The site on this helix-turn-helix domain protein from Flavobacteriaceae poses a mixed chemical problem. Its helices expose isoleucine, leucine and phenylalanine side chains among lysines, arginines and acidic residues, so a binder has to cover an oily surface while accommodating the charges around it. The binder here was a helical minibinder of 86 residues. All complexes were modeled, and every outcome is a prediction drawn from them, with nothing measured.

Target sequence, possibly one domain of the protein: MKSEIQLSVINIIRELRNDNDLSQAGFADIIGVSYGMIGNIESTKFSHKYTIEQLQKATQFFSFPFERLFMSELEASKNKREVIDLLIERIKIYDR

Starting binder: MKTLGEKLLELIKEEAEKPDDIIKALAAAAIKDLAKSDFSPEEKREIYKEILVILLKKKAREGGEEVSEEEIEERAEKYLERLEEE

Structure prediction before any mutation:
Amino acid sequence: MKSEIQLSVINIIRELRNDNDLSQAGFADIIGVSYGMIGNIESTKFSHKYTIEQLQKATQFFSFPFERLFMSELEASKNKREVIDLLIERIKIYDR
Amino acid sequence: MKTLGEKLLELIKEEAEKPDDIIKALAAAAIKDLAKSDFSPEEKREIYKEILVILLKKKAREGGEEVSEEEIEERAEKYLERLEEE
């Protein structure tokens, strides 16, 4: 079962994939996973999720700031202190 | 030579036991942004410690371990000292 933030992260990556006209198999090659893995991750039927390393590879490939997985573009445009404080706050929320 | 932030990020990635560890992914994001910031080394260390405390509490809970807040703080400090010595 995927949490709300896990689904949000997966959806962001899926939109990036679609915006770049990549199939699930094509994207799997890019981040070095089996051809079925992206389908399992994107499916609501399975509990598969991206690892930290896979998220790093994906965001690097799309030139997408890593913190944008966890906040909006507006939030990420704030000063660095505010961005870091927001990330820590979200860690605490998920740690509950 | 790796910075403290780089060493901590590597530690988090090596200790990720599950692909779905979103808390560690959030921690990685915070560490990456903090490392690139113009905060003083002391300020960075304090925030790195705060993040490490959260992660160590999570690890203790998952292992069924009862640990006082004071002991978690001591563990976090020892981890940072070891990373700084490497």

At the start, binder helix 2 lay along target F66, F70, L87 and I91, with helix 1 and the following loop near target I52, and helix 3 near target I88 and K92. Each candidate below carried one or two swaps in the binder and was compared with the best design so far.

## Candidate 1: position 50

E50->R, in helix 3, weakened predicted binding. The glutamate had formed a salt bridge with target K92, whereas arginine put a positive charge beside that lysine. Turning attraction into repulsion probably explained the loss, and E50 stayed.

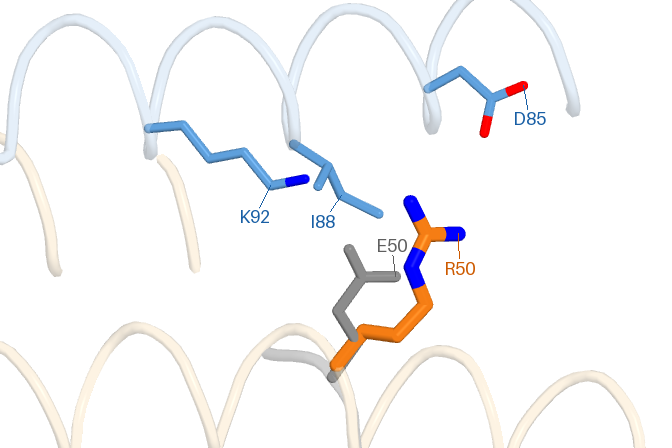
E50->R near target D85, I88 and K92, with the old side chain gray, the new one orange and target residues blue. Throughout, dashed lines are the polar contacts of just the one model drawn; only those that persist from model to model count as bonds in the text.

## Candidate 2: position 28

With A28->Y in helix 2, computed binding went up. Alanine had only grazed target I52 and F66, while tyrosine packed against both and against target Q56. The ring apparently filled space that a methyl group could not, outweighing the loss of binder K13's hydrogen bond to Q56. This became the best design so far.

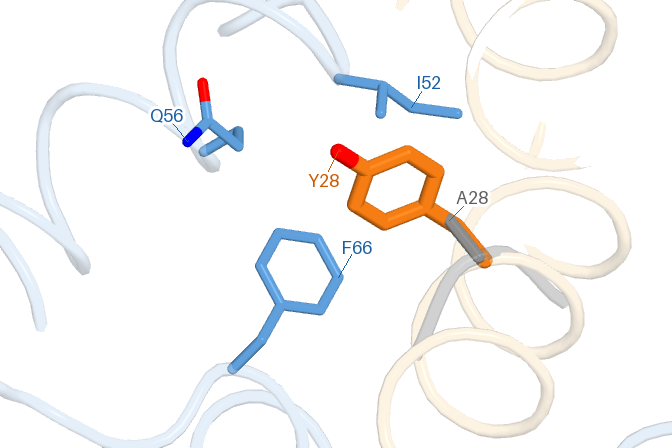
A28->Y with target I52, Q56 and F66.

## Candidate 3: position 30

A30->M made the design far less likely to bind, by the model. This helix 2 alanine had rested on target L87, and with methionine no reliable complex emerged. The helix probably sat too close to the target here to admit a long side chain. A30 was retained.

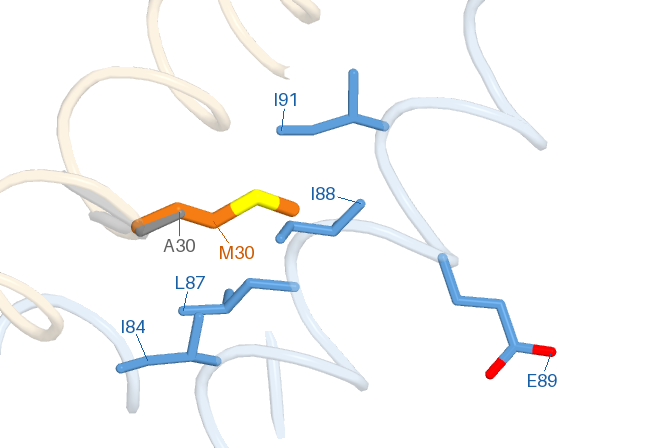
A30->M laid onto the earlier design's pose, near target I84, L87, I88 and I91.

## Candidate 4: positions 12 and 39

I12->Y + F39->E underperformed badly in silico. In helix 1, tyrosine made fuller contact with target I52, and in the loop after helix 2, glutamate replaced the phenyl ring's packing on target R81 with a salt bridge. However, binder P19 lost target K49 and T51, and binder Y28 lost target Q56. The new contacts may have come at the cost of the wider fit, though neither swap could be blamed alone. Both were dropped.

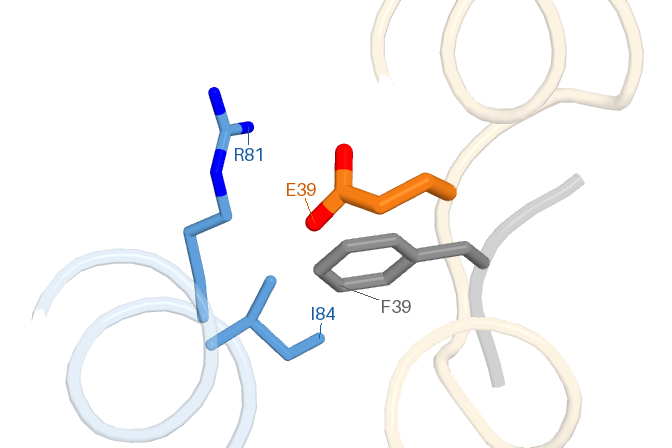
F39->E with target R81 and I84.

## Candidate 5: position 28

Y28->F left predicted binding about the same. Phenylalanine packed on the same target residues, I52, Q56 and F66, suggesting that the ring mattered more than the hydroxyl. Binder K13 regained its hydrogen bond to Q56 without evident benefit, and tyrosine stayed.

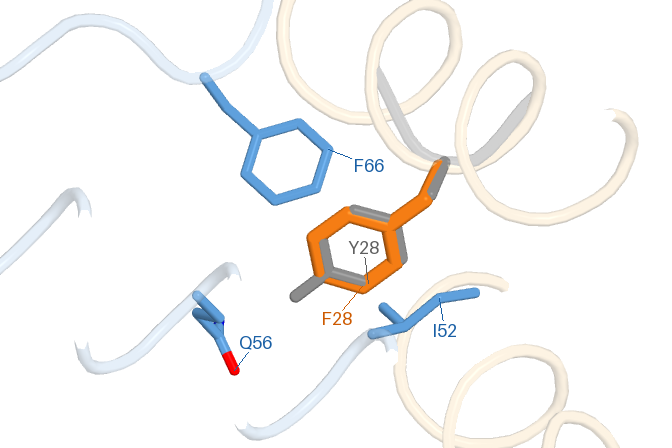
Y28->F with target I52, Q56 and F66.

## Candidate 6: position 33

Computed binding was essentially unchanged by D33->M in helix 2. Aspartate had formed a salt bridge with target K80 but sat near the like charge of target E67. Methionine packed on both, kept target I84 and added target V83. Relieved repulsion and extra packing may have merely offset the lost bridge. The swap was not kept.

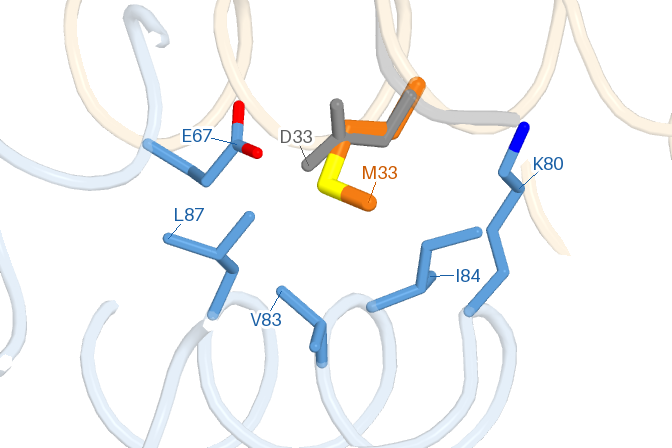
D33->M with target E67, K80, V83, I84 and L87.

## Candidate 7: positions 39 and 54

F39->Y + I54->A was predicted to strengthen binding. The loop tyrosine packed on target R81 as phenylalanine had. In helix 3, alanine kept target I91 but gave up isoleucine's contacts with target K92 and D95. Meanwhile binder I47 reached R81, and binder K58 hydrogen-bonded to the K92 backbone. A smaller residue may have let helix 3 settle closer, although the swaps were not tested separately. Both were carried forward.

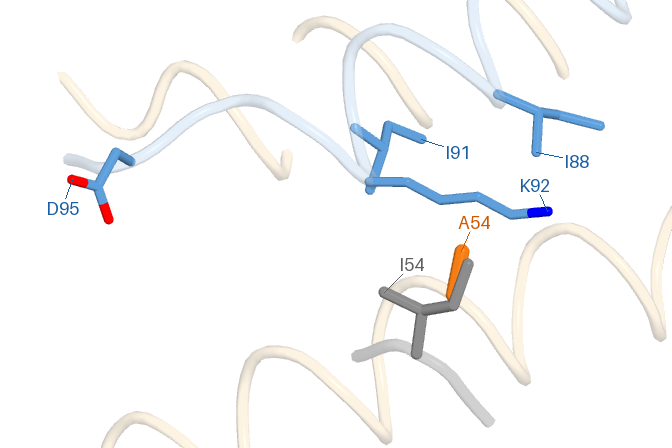
I54->A with target I88, I91, K92 and D95.

## Candidate 8: positions 13 and 30

Predicted binding was weaker with K13->S + A30->V. Serine in helix 1 scarcely reached target I52, on which lysine had packed. Valine kept target L87 and added target I88, but binder P19, D20 and I47 each lost a contact. Crowding at position 30 would fit the methionine result, though the shorter residue at 13 could also have been responsible. Neither swap was adopted.

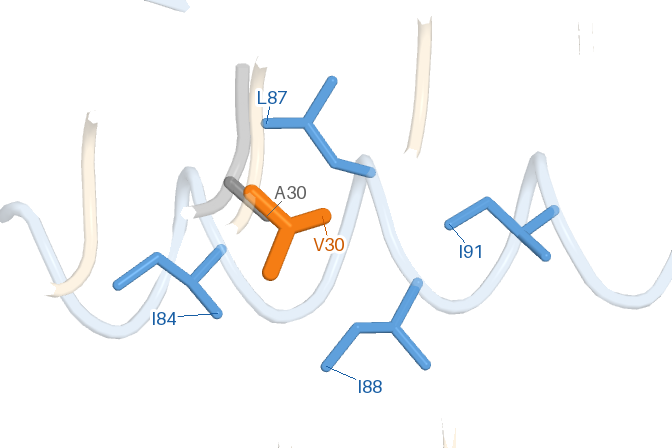
A30->V with target I84, L87, I88 and I91.

## Candidate 9: position 20

D20->M, in the loop before helix 2, lowered computed binding. Aspartate had formed a salt bridge with target K49 and a hydrogen bond with target Q6. Methionine packed on target Q6, V9 and L55 and made backbone hydrogen bonds, but the bridge vanished and binder E17 came near the like charge of target E53. The added packing seemingly did not repay these electrostatic costs, so D20 remained.

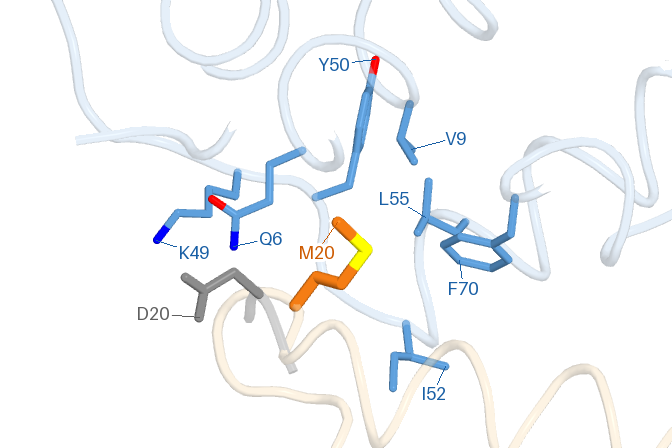
D20->M with target Q6, V9, K49, Y50 and L55.

## Candidate 10: positions 19 and 28

By the model, P19->L + Y28->A was much less likely to bind. The loop proline had packed on target T51, and the tyrosine on target I52, Q56 and F66. Neither replacement held a steady contact, and binder D20 shifted from target K49 to Y94. Losing the ring was a plausible cause, given candidate 2, but leucine may have contributed. The pair was discarded.

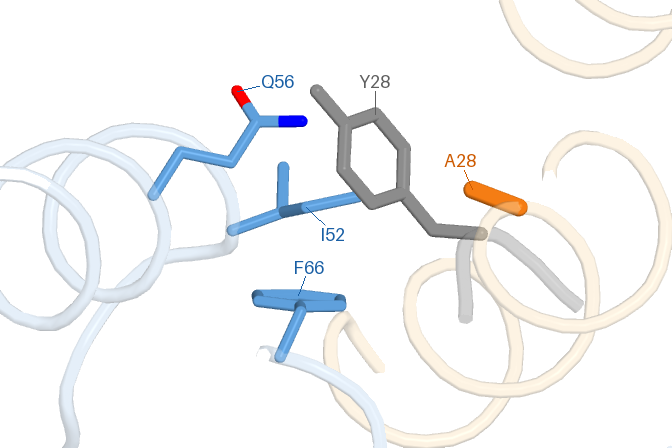
Y28->A with target I52, Q56 and F66.

## Candidate 11: positions 29 and 33

A29->G + D33->Y underperformed in silico. Alanine had nestled against target F66, E67, F70 and L87, whereas glycine made only glancing contact. Tyrosine reached target E67, K80, V83 and I84, as methionine had. Glycine removes a packing methyl group and tends to destabilize helices, making it a reasonable suspect, though the bulky tyrosine was not cleared. Neither was kept.

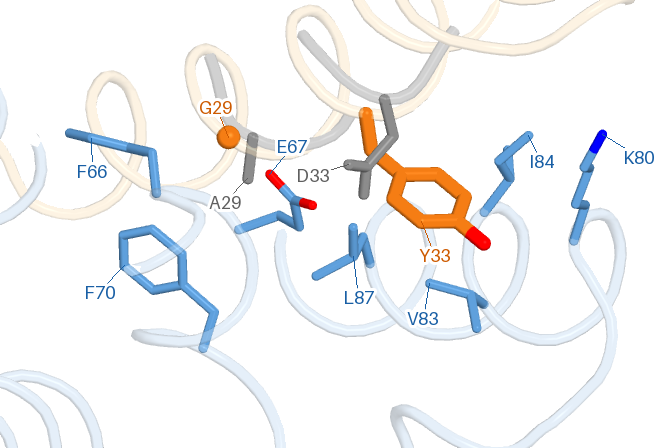
A29->G + D33->Y with target F66, E67, F70, K80, V83, I84 and L87.

## Candidate 12: position 22

Computed binding fell sharply with I22->E. Near the start of helix 2, isoleucine had packed among target I5, Q6, F70 and Y94. With glutamate, the binder had no dependable placement, probably because burying a carboxylate in this largely nonpolar patch is costly. I22 stayed.

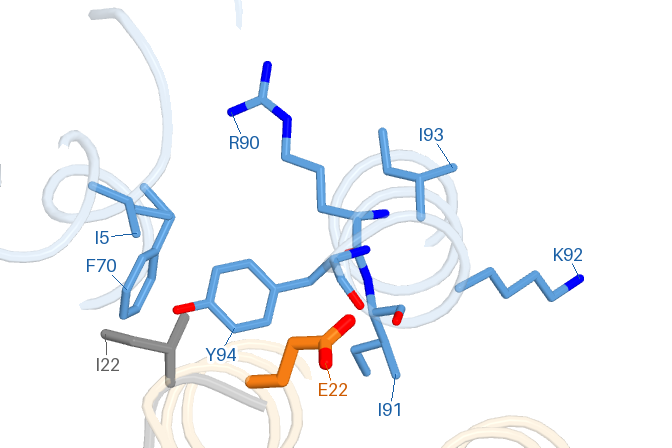
I22->E laid onto the earlier design's pose, near target I5, F70, I91 and Y94.

## Candidate 13: positions 13 and 24

K13->P + K24->M was predicted to weaken binding greatly. K13 had packed on target I52 and K24, in helix 2, had brushed it. The variant gave no trustworthy complex, so no new contacts could explain the result. Proline lacks a backbone NH and may have broken helix 1, although methionine's part was unresolved. Both lysines were retained.

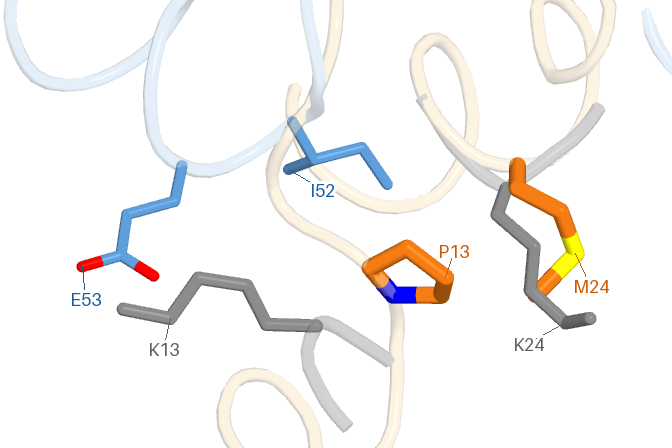
K13->P + K24->M laid onto the earlier design's pose, near target I52 and E53.

## Candidate 14: positions 19 and 28

P19->Y + Y28->A gave much weaker predicted binding. Tyrosine at 19 found no stable partner in place of target T51, and alanine at 28 only skimmed target I52 and F66. Binder D20 again lost target K49. An aromatic residue in the loop apparently could not replace the one on helix 2, and the pair was set aside.

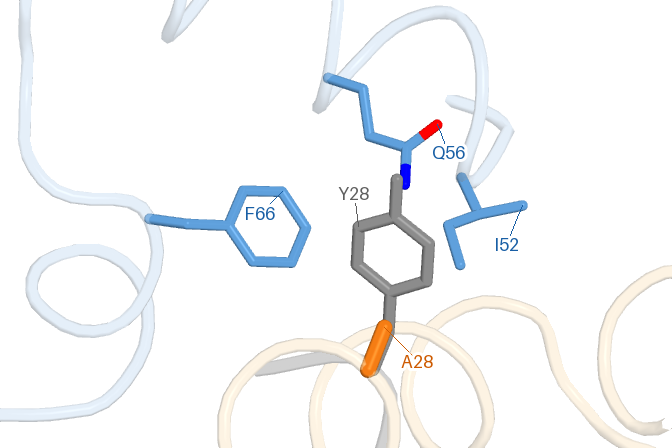
Y28->A with target I52, Q56 and F66.

## Candidate 15: positions 19 and 33

P19->S + D33->I outperformed the best design so far in silico. Serine gave up proline's contact with target T51. Isoleucine removed the charge beside target E67 and packed on target E67, K80, V83 and I84, while binder Y28 gained a hydrogen bond to target Q56. Methionine had made those same contacts without a gain, so they did not explain the result alone. Isoleucine's branched shape, a freer loop or the swaps kept from candidate 7 may have mattered. Both new swaps were carried forward.

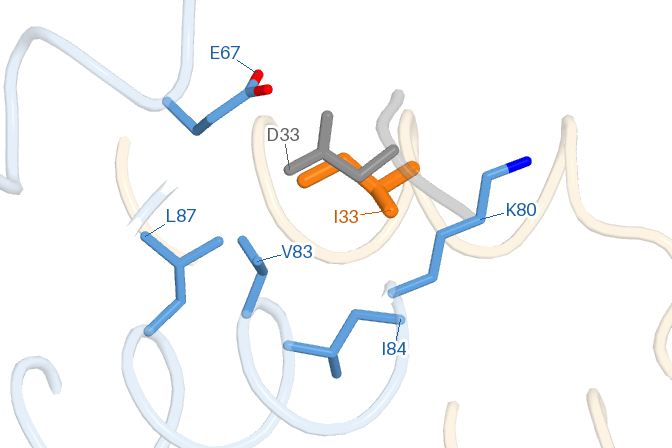
D33->I with target E67, K80, V83, I84 and L87.

## Candidate 16: positions 47 and 54

With I47->Q + A54->W, the design was far less likely to bind, by the model. These helix 3 residues had packed on target R81 and on target I91 and K92, respectively, and the variant yielded no credible complex. Tryptophan may have been too large for position 54, but the polar glutamine could also have hurt. Both were dropped.

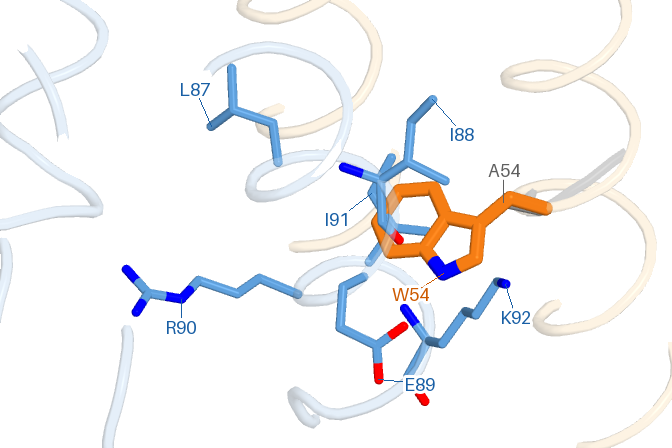
A54->W laid onto the earlier design's pose, near target L87, I88, I91 and K92.

## The design and its target

The overall best was candidate 15, which carried P19->S + A28->Y + D33->I + F39->Y + I54->A. Its predicted binding was far stronger than the starting design's, and its interface was modeled with confidence.

Final binder: MKTLGEKLLELIKEEAEKSDDIIKALAYAAIKILAKSDYSPEEKREIYKEILVALLKKKAREGGEEVSEEEIEERAEKYLERLEEE

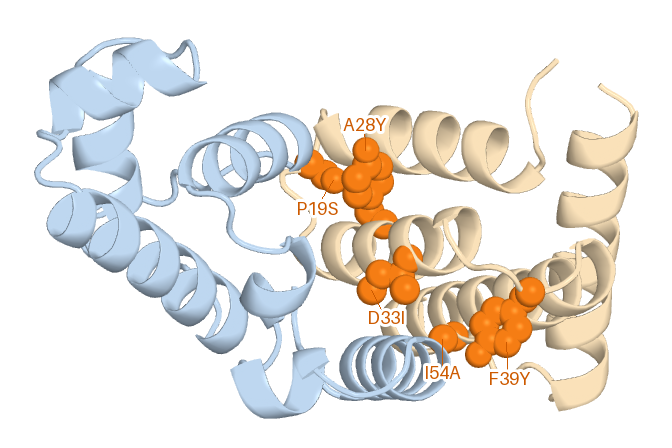
The whole final complex, with the target pale blue, the binder pale orange and side chains that differ from the start as orange spheres.

The predictions favored a nonpolar face on binder helix 2, sized to fit the target. That meant a hydrophobic residue at 22 against target I5 and F70, and an aromatic ring at 28 against target I52, Q56 and F66. Alanine suited the close approaches at 29 and 30, near target L87. Binder I23 and L26 also covered target I91 and Y94, but were never varied. Isoleucine at 33, against target V83 and I84, and alanine at 54, against target I91, were favored only as members of pairs. Around this core, the predictions preferred acidic residues at 20 and 50, within reach of target K49 and of target K92 or R81.

They argued against glutamate at 22, methionine at 20 or 30, arginine at 50 and removal of the ring at 28. On the less certain evidence of paired swaps, they also disfavored proline at 13, glycine at 29 and tryptophan at 54.